# Mutating a nanobody against a YbaB/EbfC family DNA-binding protein

The target was a YbaB/EbfC family DNA-binding protein from Microbacteriaceae.

Target sequence: MFTDADEAIARVEDDVRRAQGRAQRMSRLQEAAAAARGVGRGREVVVQVDQTGELVDLRIADAALSRGGAGVARLVLESMRMARTDLRRNLLAAASEILGDDDPVLGGLRAQLEADATAR

Starting nanobody sequence: EVQLAESGGGLVEPGGSLRLSCAASGRSLGRYTFGWGRQAPGKQRELVATILPMGITLYVDSVKGRFTISRDNAKNTVYLQMNSLKPEDTAVYYCNALRRSRASGYVQSWGQGTQVTVSS

Backbone model:
């Protein structure tokens, strides 16, 4: 019963997507992308980036300061990478919802996420 | 807030090519996503290409494979390379810029447009 309502909602959302022209869906995704953020949670450091991957919030716990400046800098850079990966995931999720799972754009974005995960 | 100046339109034969440029100026240009729309006679203006964060490009089906959007961040310029032009591509082409508003909304800006005419 609860799952029946969720399935009905999903079917309605799919029907709306199919009825919209691609230009309208591109406009919706353009708006979602403008609001997109990414969060990177490293040890004792939290970073947030905006839709361009630029830093908009940085929190460093006092415990991180014992690592020295170089250690803190390394944690920040790692957290930035995690935040930008999170941004890509959020953009992929928005694109999947708005354009549909079969859109060729998703293939490119998924490939980028897989490359980041396997890079040495 | 953002100002957009299009150039590069003109008259071209079917099968020909044109490159449109959009010079963007204003504050915080990095907060904007950019695109190109067009308005054919008697029709509503519609988005035909956009470049999203992380280099993701989207196109409507009618121009996919023929048009390429790109961005040069150093010059604050967005390009639309249009190849294999057809008479149905005849329209005024508008540069588009969009950012999230501080209110719960979006700010969308369009340039003045550049005429593209594809005719024998």
């Amino acid at each position: 019963m609860f799952t029946d309502a969720d399935e009905a909602i999903a079917r309605v959302e799919d029907d709306v997507r199919r009825a919209q022209g691609r230009a309208q869906r591109m406009s919706r995704l353009q708006e979602a992308a403008a609001a997109a953020r990414g969060v990177g949670r490293g040890r004792e450091v939290v970073v947030q980036v905006d839709q361009t991957g630029e830093l908009v919030d940085l929190r460093i716990a006092d415990a991180a300061l014992s690592r020295g400046g170089a250690g803190v800098a390394r944690l920040v850079l790692e957290s930035m990478r995690m935040a930008r990966t999170d941004l890509r995931r959020n953009l992929l999720a928005a694109a999947s919802e708005i354009l549909g799972d079969d859109d060729p754009v998703l293939g490119g974005l998924r490939a980028q996420l897989e490359a980041d995960a396997t890079a040495r | 807030e953002v100002q957009l100046a299009e150039s590069g339109g003109g008259l071209v034969e079917p099968g020909g090519s044109l490159r449109l440029s959009c010079a963007a100026s204003g504050r915080s240009l990095g907060r904007y996503t950019f695109g190109w729309g067009r308005q054919a006679p008697g029709k509503q203006r519609e988005l035909v290409a956009t470049i999203l964060p992380m280099g993701i490009t989207l196109y409507v089906d009618s121009v996919k494979g023929r048009f390429t959007i790109s961005r040069d961040n150093a010059k604050n310029t967005v390009y639309l390379q249009m190849n294999s032009l057809k008479p149905e591509d005849t329209a005024v082409y508008y540069c588009n810029a969009l950012r999230r508003s501080r209110a719960s909304g979006y700010v969308q800006s369009w340039g003045q447009g550049t005429q593209v005419t594809v005719s024998s």

Every structure and outcome here was a computational prediction, not a laboratory measurement.

## Design 1: L58F

The binder bearing L58F was predicted to fall far short of the baseline, which at this point was the starting nanobody. In CDR2, L58 had nestled against target M26, L29 and V105. Phenylalanine traded M26 for L109, and contacts shifted as far away as CDR3. The ring may have been too bulky for this hydrophobic patch, and leucine stayed.

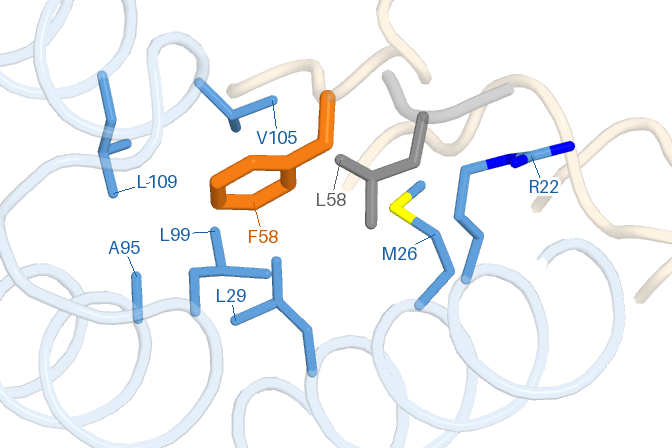
L58F near target M26, L29, V105 and L109, with the old side chain gray, the new one orange and target residues blue. Only one of the repeated predictions is pictured each time, with dashes for its possible hydrogen bonds; the text goes by what most predictions agree on, which may be fewer bonds.

## Design 2: Y106L

The Y106L variant was expected to bind about as tightly as the baseline. This CDR3 tyrosine had rested on target E31 and A34. Leucine kept only E31, while binder L47 picked up target Q30. The aromatic ring seemed dispensable, but the mutation was not kept.

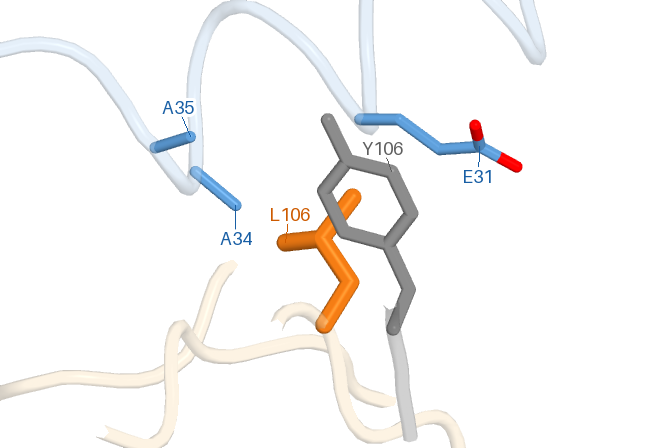
Y106L beside target E31, A34 and A35.

## Design 3: R100V

R100V versus the baseline came out equivalent in predicted binding. Valine preserved this CDR3 position's contact with target A35 and added A34, which binder Y106 gave up. That exchange may have canceled out, and the arginine's charge appeared unnecessary. The baseline did not change.

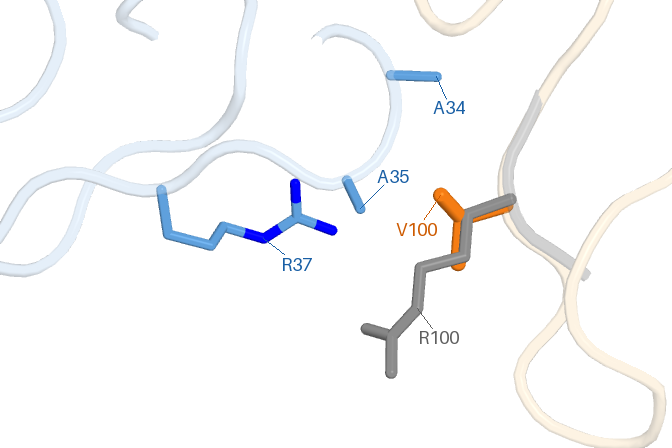
R100V beside target A34, A35 and R37.

## Design 4: G35R+I56F

For G35R+I56F, the computed binding verdict was strongly unfavorable. G35 in CDR1 had grazed target Q30, and I56 in CDR2 had leaned on target L109. The mutant could not be placed reliably on the target, leaving no new contacts to interpret. Either larger side chain could have caused crowding, and both were discarded.

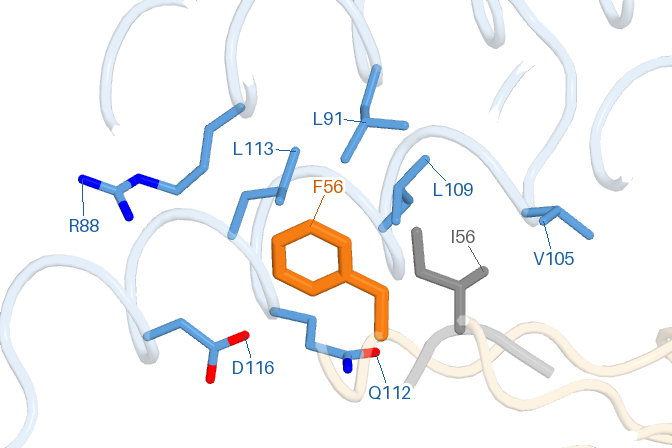
I56F with target L109, Q112 and L113 among the surrounding residues.

## Design 5: G30Y+L58M+Y106W

Applied to this binder, G30Y+L58M+Y106W yielded much looser predicted binding than the baseline. In CDR1, G30 had skimmed target T52, and tyrosine only skimmed T52 and E54. Binder M58 retained target M26, L29 and V105, and binder W106 retained target E31 and A34. Binder I56 even gained target Q112, so the contacts did not explain the drop. The set was rejected.

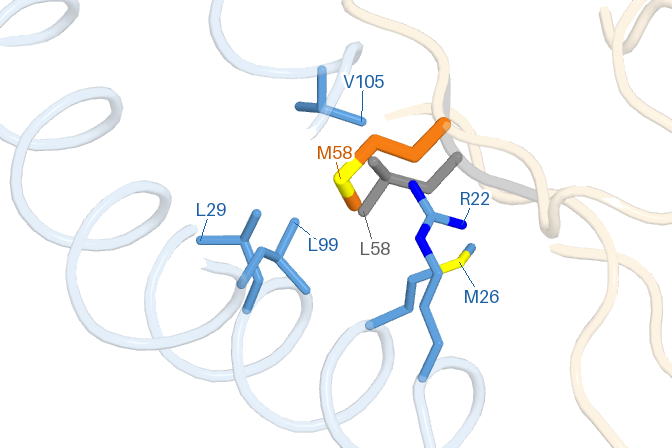
L58M near target M26, L29 and V105.

## Design 6: M54G+L58I+R100Q

M54G+L58I+R100Q left the binder's modelled hold looser than the baseline's. Glycine removed the packing of CDR2 residue M54 against target L87 and R88. Binder I58 kept target M26 and L29 but swapped V105 for L109, while binder Q100 kept target A35 and added a hydrogen bond to R37.

Elsewhere, binder T50 lost its hydrogen bond to target Q30. The losses may have outweighed the gains, which included a salt bridge from binder R31 to target D50, but no single mutation could be blamed. The starting nanobody remained the baseline.

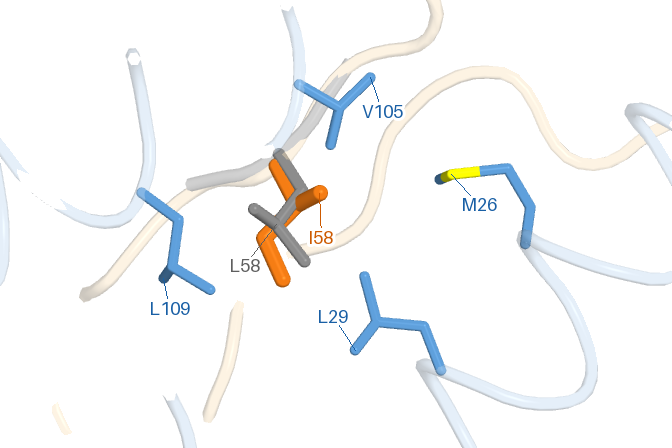
L58I near target M26, L29, V105 and L109, with the old binder superimposed on the new pose.

## Design 7: L58I+R100V+Y106K

The binder carrying L58I+R100V+Y106K outperformed the baseline in the prediction. Binder I58 held target M26 and L29 but let go of V105. Binder V100 added target A34 to the existing A35 contact, and a backbone hydrogen bond linked it to target R37. Where binder Y106 had lain against target E31 and A34, lysine packed against E31 and formed a salt bridge with it.

Binder L47, I56 and L98 also gained target Q30, Q112 and A34, respectively. The new charge pair was a plausible contributor, since R100V alone had been neutral, but Y106K was not tested separately. All three mutations entered the baseline.

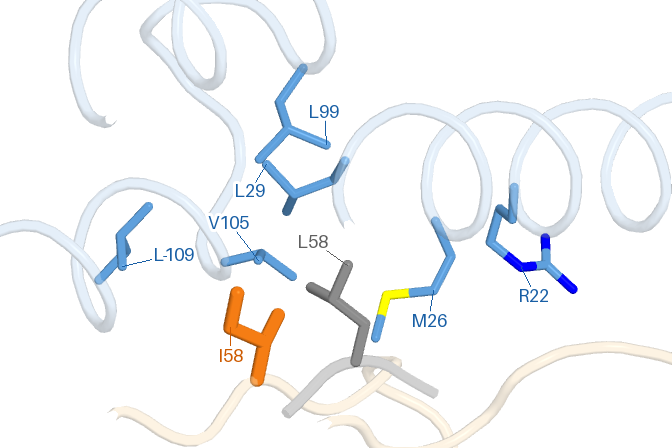
L58I with target M26, L29 and V105 nearby.

## Design 8: P53A+G55R

The expectation for P53A+G55R was binding about as tight as the new baseline's. In CDR2, P53 had sat against target Q51 and T52, whereas alanine merely brushed Q51. Binder G55 had grazed target Q112, and arginine also approached D116 without forming a salt bridge. The proline's packing seemed expendable in this pairing, and neither mutation was adopted.

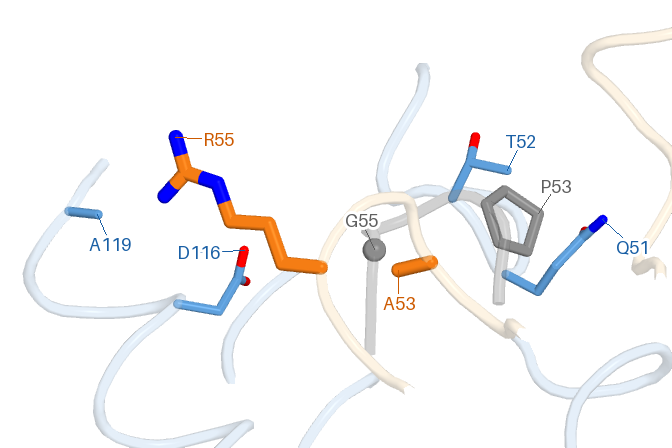
P53A+G55R near target Q51, T52 and D116.

## Design 9: R31K

Set against the baseline, R31K was predicted to bind more strongly. By now, R31 in CDR1 had a salt bridge with target D50 and a backbone hydrogen bond to Q51. Lysine kept both and added a salt bridge to target E54, although binder P53 slipped off Q51. Its compact charged tip probably fitted better between the two acids. R31K was carried forward.

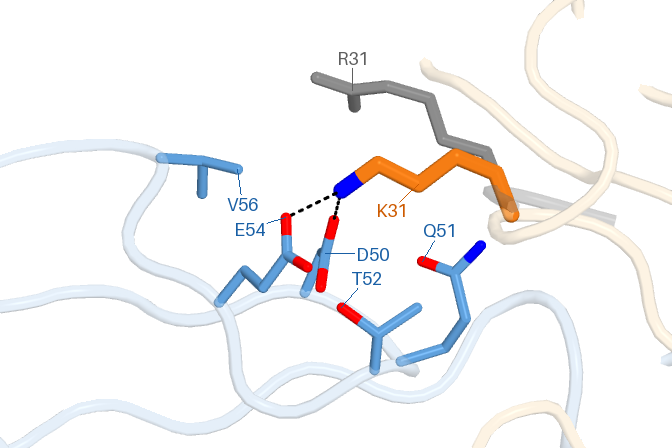
R31K beside target D50, Q51 and E54.

## Design 10: P53G+N96Y

The verdict on P53G+N96Y was a large loss of predicted binding. Glycine reduced binder P53's packing on target T52 to a light touch. In CDR3, Y96 hydrogen-bonded to target Q30 as asparagine had, and also packed against it. Binder M54 gained target L87, but binder T33 lost target Q30 and binder K31 lost its bridge to target E54.

The tyrosine may have crowded its neighbors, or the glycine may have loosened CDR2. Both were dropped.

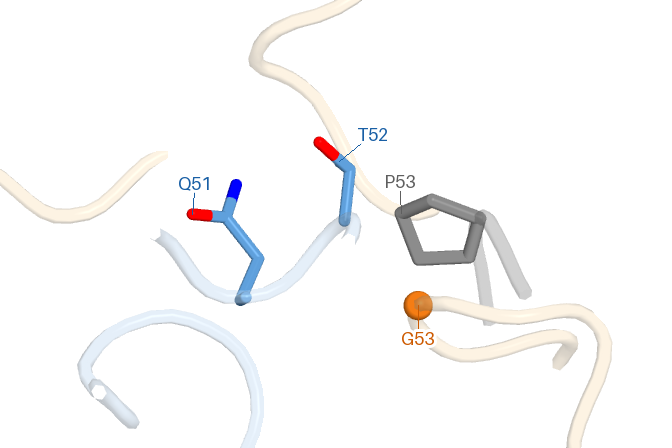
P53G beside target Q51 and T52.

## Design 11: T33V+T50L

Introducing T33V+T50L yielded a tighter predicted binder than the baseline. T33 in CDR1 had rested on target Q30. Valine kept that contact, extended to A33 and A34, and gained a backbone hydrogen bond to Q30. In CDR2, leucine surrendered T50's hydrogen bond to target Q30 but still packed there and reached M26. Framework Q44 also met target Q20.

Nonpolar side chains apparently suited this helix face, with its methionine and alanines, better than the threonines had. The pair shared the credit and joined the baseline.

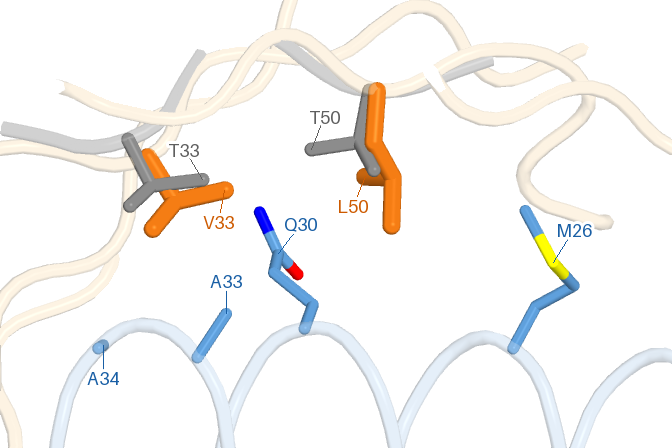
T33V+T50L against target M26, Q30, A33 and A34.

## Design 12: S101K

S101K left the computed grip on the target about where the baseline had it. The CDR3 serine had only brushed target R37, and lysine found no lasting partner. This position seemed peripheral, and serine stayed.

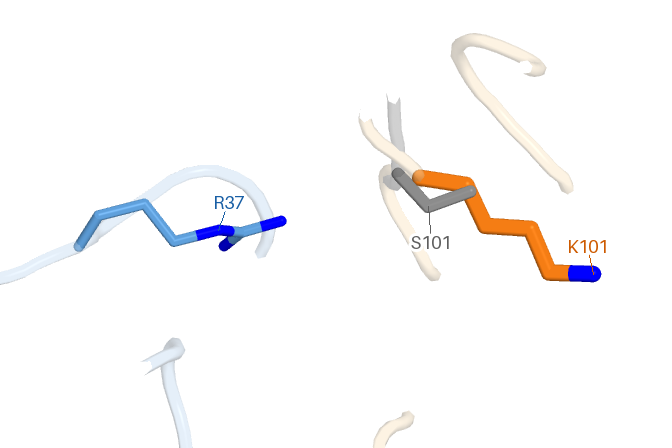
S101K near target R37.

## Design 13: M54G+I56S

The binder with M54G+I56S was predicted to perform like the baseline. Binder M54 now made only glancing contacts, including target L87, L91 and D116, and glycine grazed just D116. Binder S56 kept isoleucine's contact with target Q112 but lost L113, and framework Q44 left target Q20. Hydrophobic bulk in this part of CDR2 appeared to matter little in this background. Neither mutation was retained.

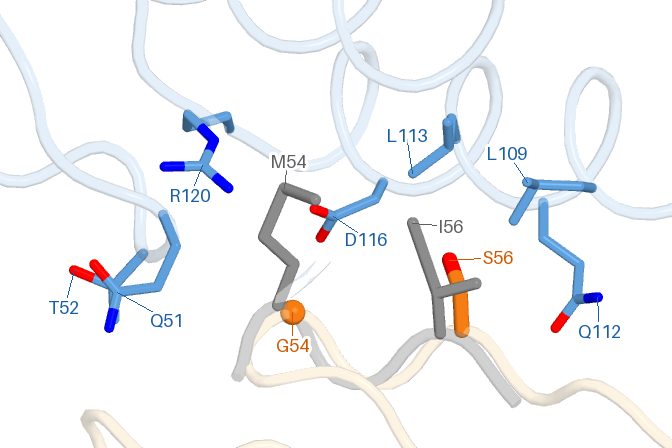
M54G+I56S near target Q112, L113 and D116.

## Design 14: L98T

The L98T variant was expected to hold the target about as tightly as the baseline did. In CDR3, L98 had spanned target Q30, E31 and A34. Threonine touched only Q30 but hydrogen-bonded to it, as did binder Q108, while binder V33 lost its packing and backbone bond there. New polar contacts may have offset the losses, and leucine remained.

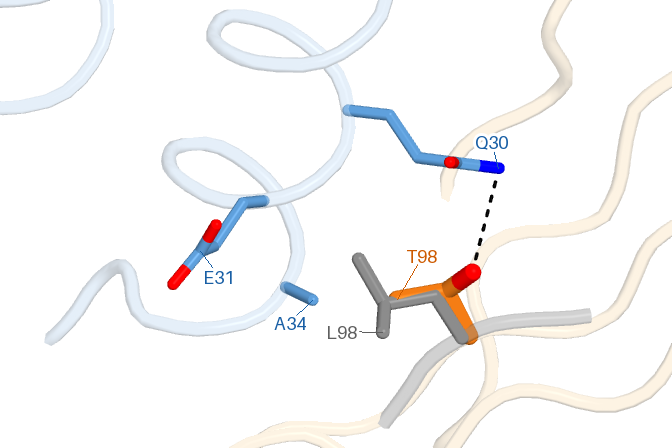
L98T beside target Q30, E31 and A34.

## Design 15: L52Y+R99I

L52Y+R99I versus the baseline was a draw in modelled affinity. In CDR2, tyrosine kept L52's contact with target A33 and reached L91. In CDR3, I99 skimmed target A34 and Q51 just as arginine had. Extra packing elsewhere was perhaps balanced by losses that included binder K31's bridge to target E54 and binder I58's contact with target L29. The baseline stood.

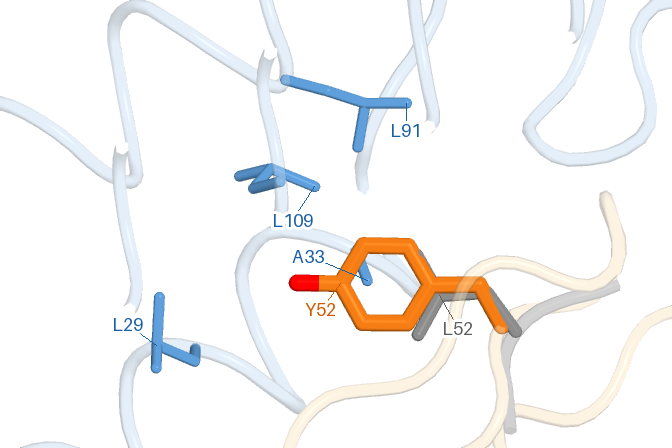
L52Y near target L29, A33, L91 and L109.

## Design 16: G30D+A97I+R99F

For G30D+A97I+R99F, the predicted binding verdict was unfavorable. Binder D30 grazed target T52, as glycine had. In CDR3, I97 just reached target Q30 where alanine had lacked a steady partner, and F99 kept a faint contact with target Q51 but not A34.

Despite some added packing elsewhere, binder V33 lost its backbone hydrogen bond to target Q30. L98T had lost that bond without penalty, so the contacts offered no clear explanation. These mutations were left out.

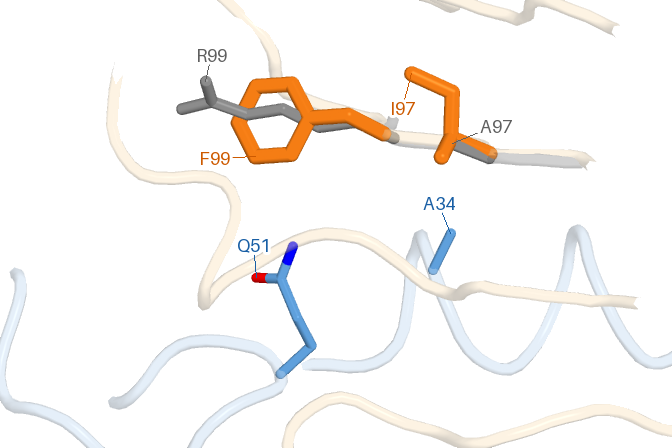
A97I+R99F near target A34 and Q51.

## The best design and what this target favored

The best design was design 11, which carried R31K+T33V+T50L+L58I+R100V+Y106K. It was predicted to bind far better than the starting nanobody, with a confidently modelled interface.

Final sequence: EVQLAESGGGLVEPGGSLRLSCAASGRSLGKYVFGWGRQAPGKQRELVALILPMGITIYVDSVKGRFTISRDNAKNTVYLQMNSLKPEDTAVYYCNALRVSRASGKVQSWGQGTQVTVSS

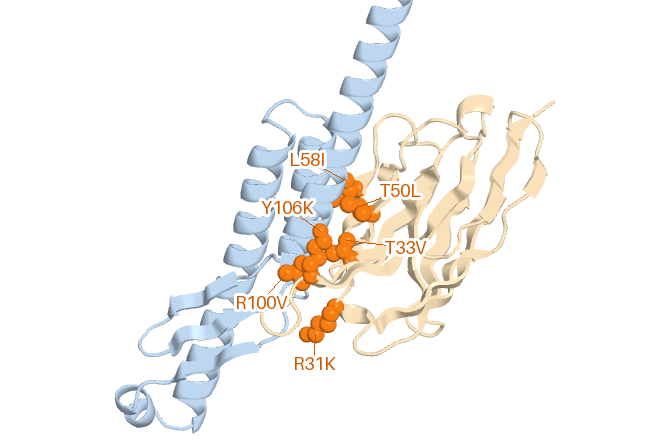
The final complex, with the target pale blue, the binder pale orange and the side chains changed from the start as orange spheres.

The predictions favored aliphatic side chains along the target helix from M26 to A35, supplied by binder V33, L47, L50, L52, I58, V60, L98 and V100. Target Q30 lay at the center, with packing around it and hydrogen bonds to binder N96 and the V33 backbone. They also favored lysines facing the target's acids: binder K31 with D50 and E54, and binder K106 with E31. Only R31K showed its benefit in isolation.

The predictions disfavored phenylalanine at binder position 58, and combinations that put larger residues near target Q30 at binder positions 35, 96 or 97. Both sets that replaced binder G30 also fared poorly, though the cause was not isolated. Adding positive charge at binder positions 55 or 101, where no salt bridge formed, brought no predicted gain.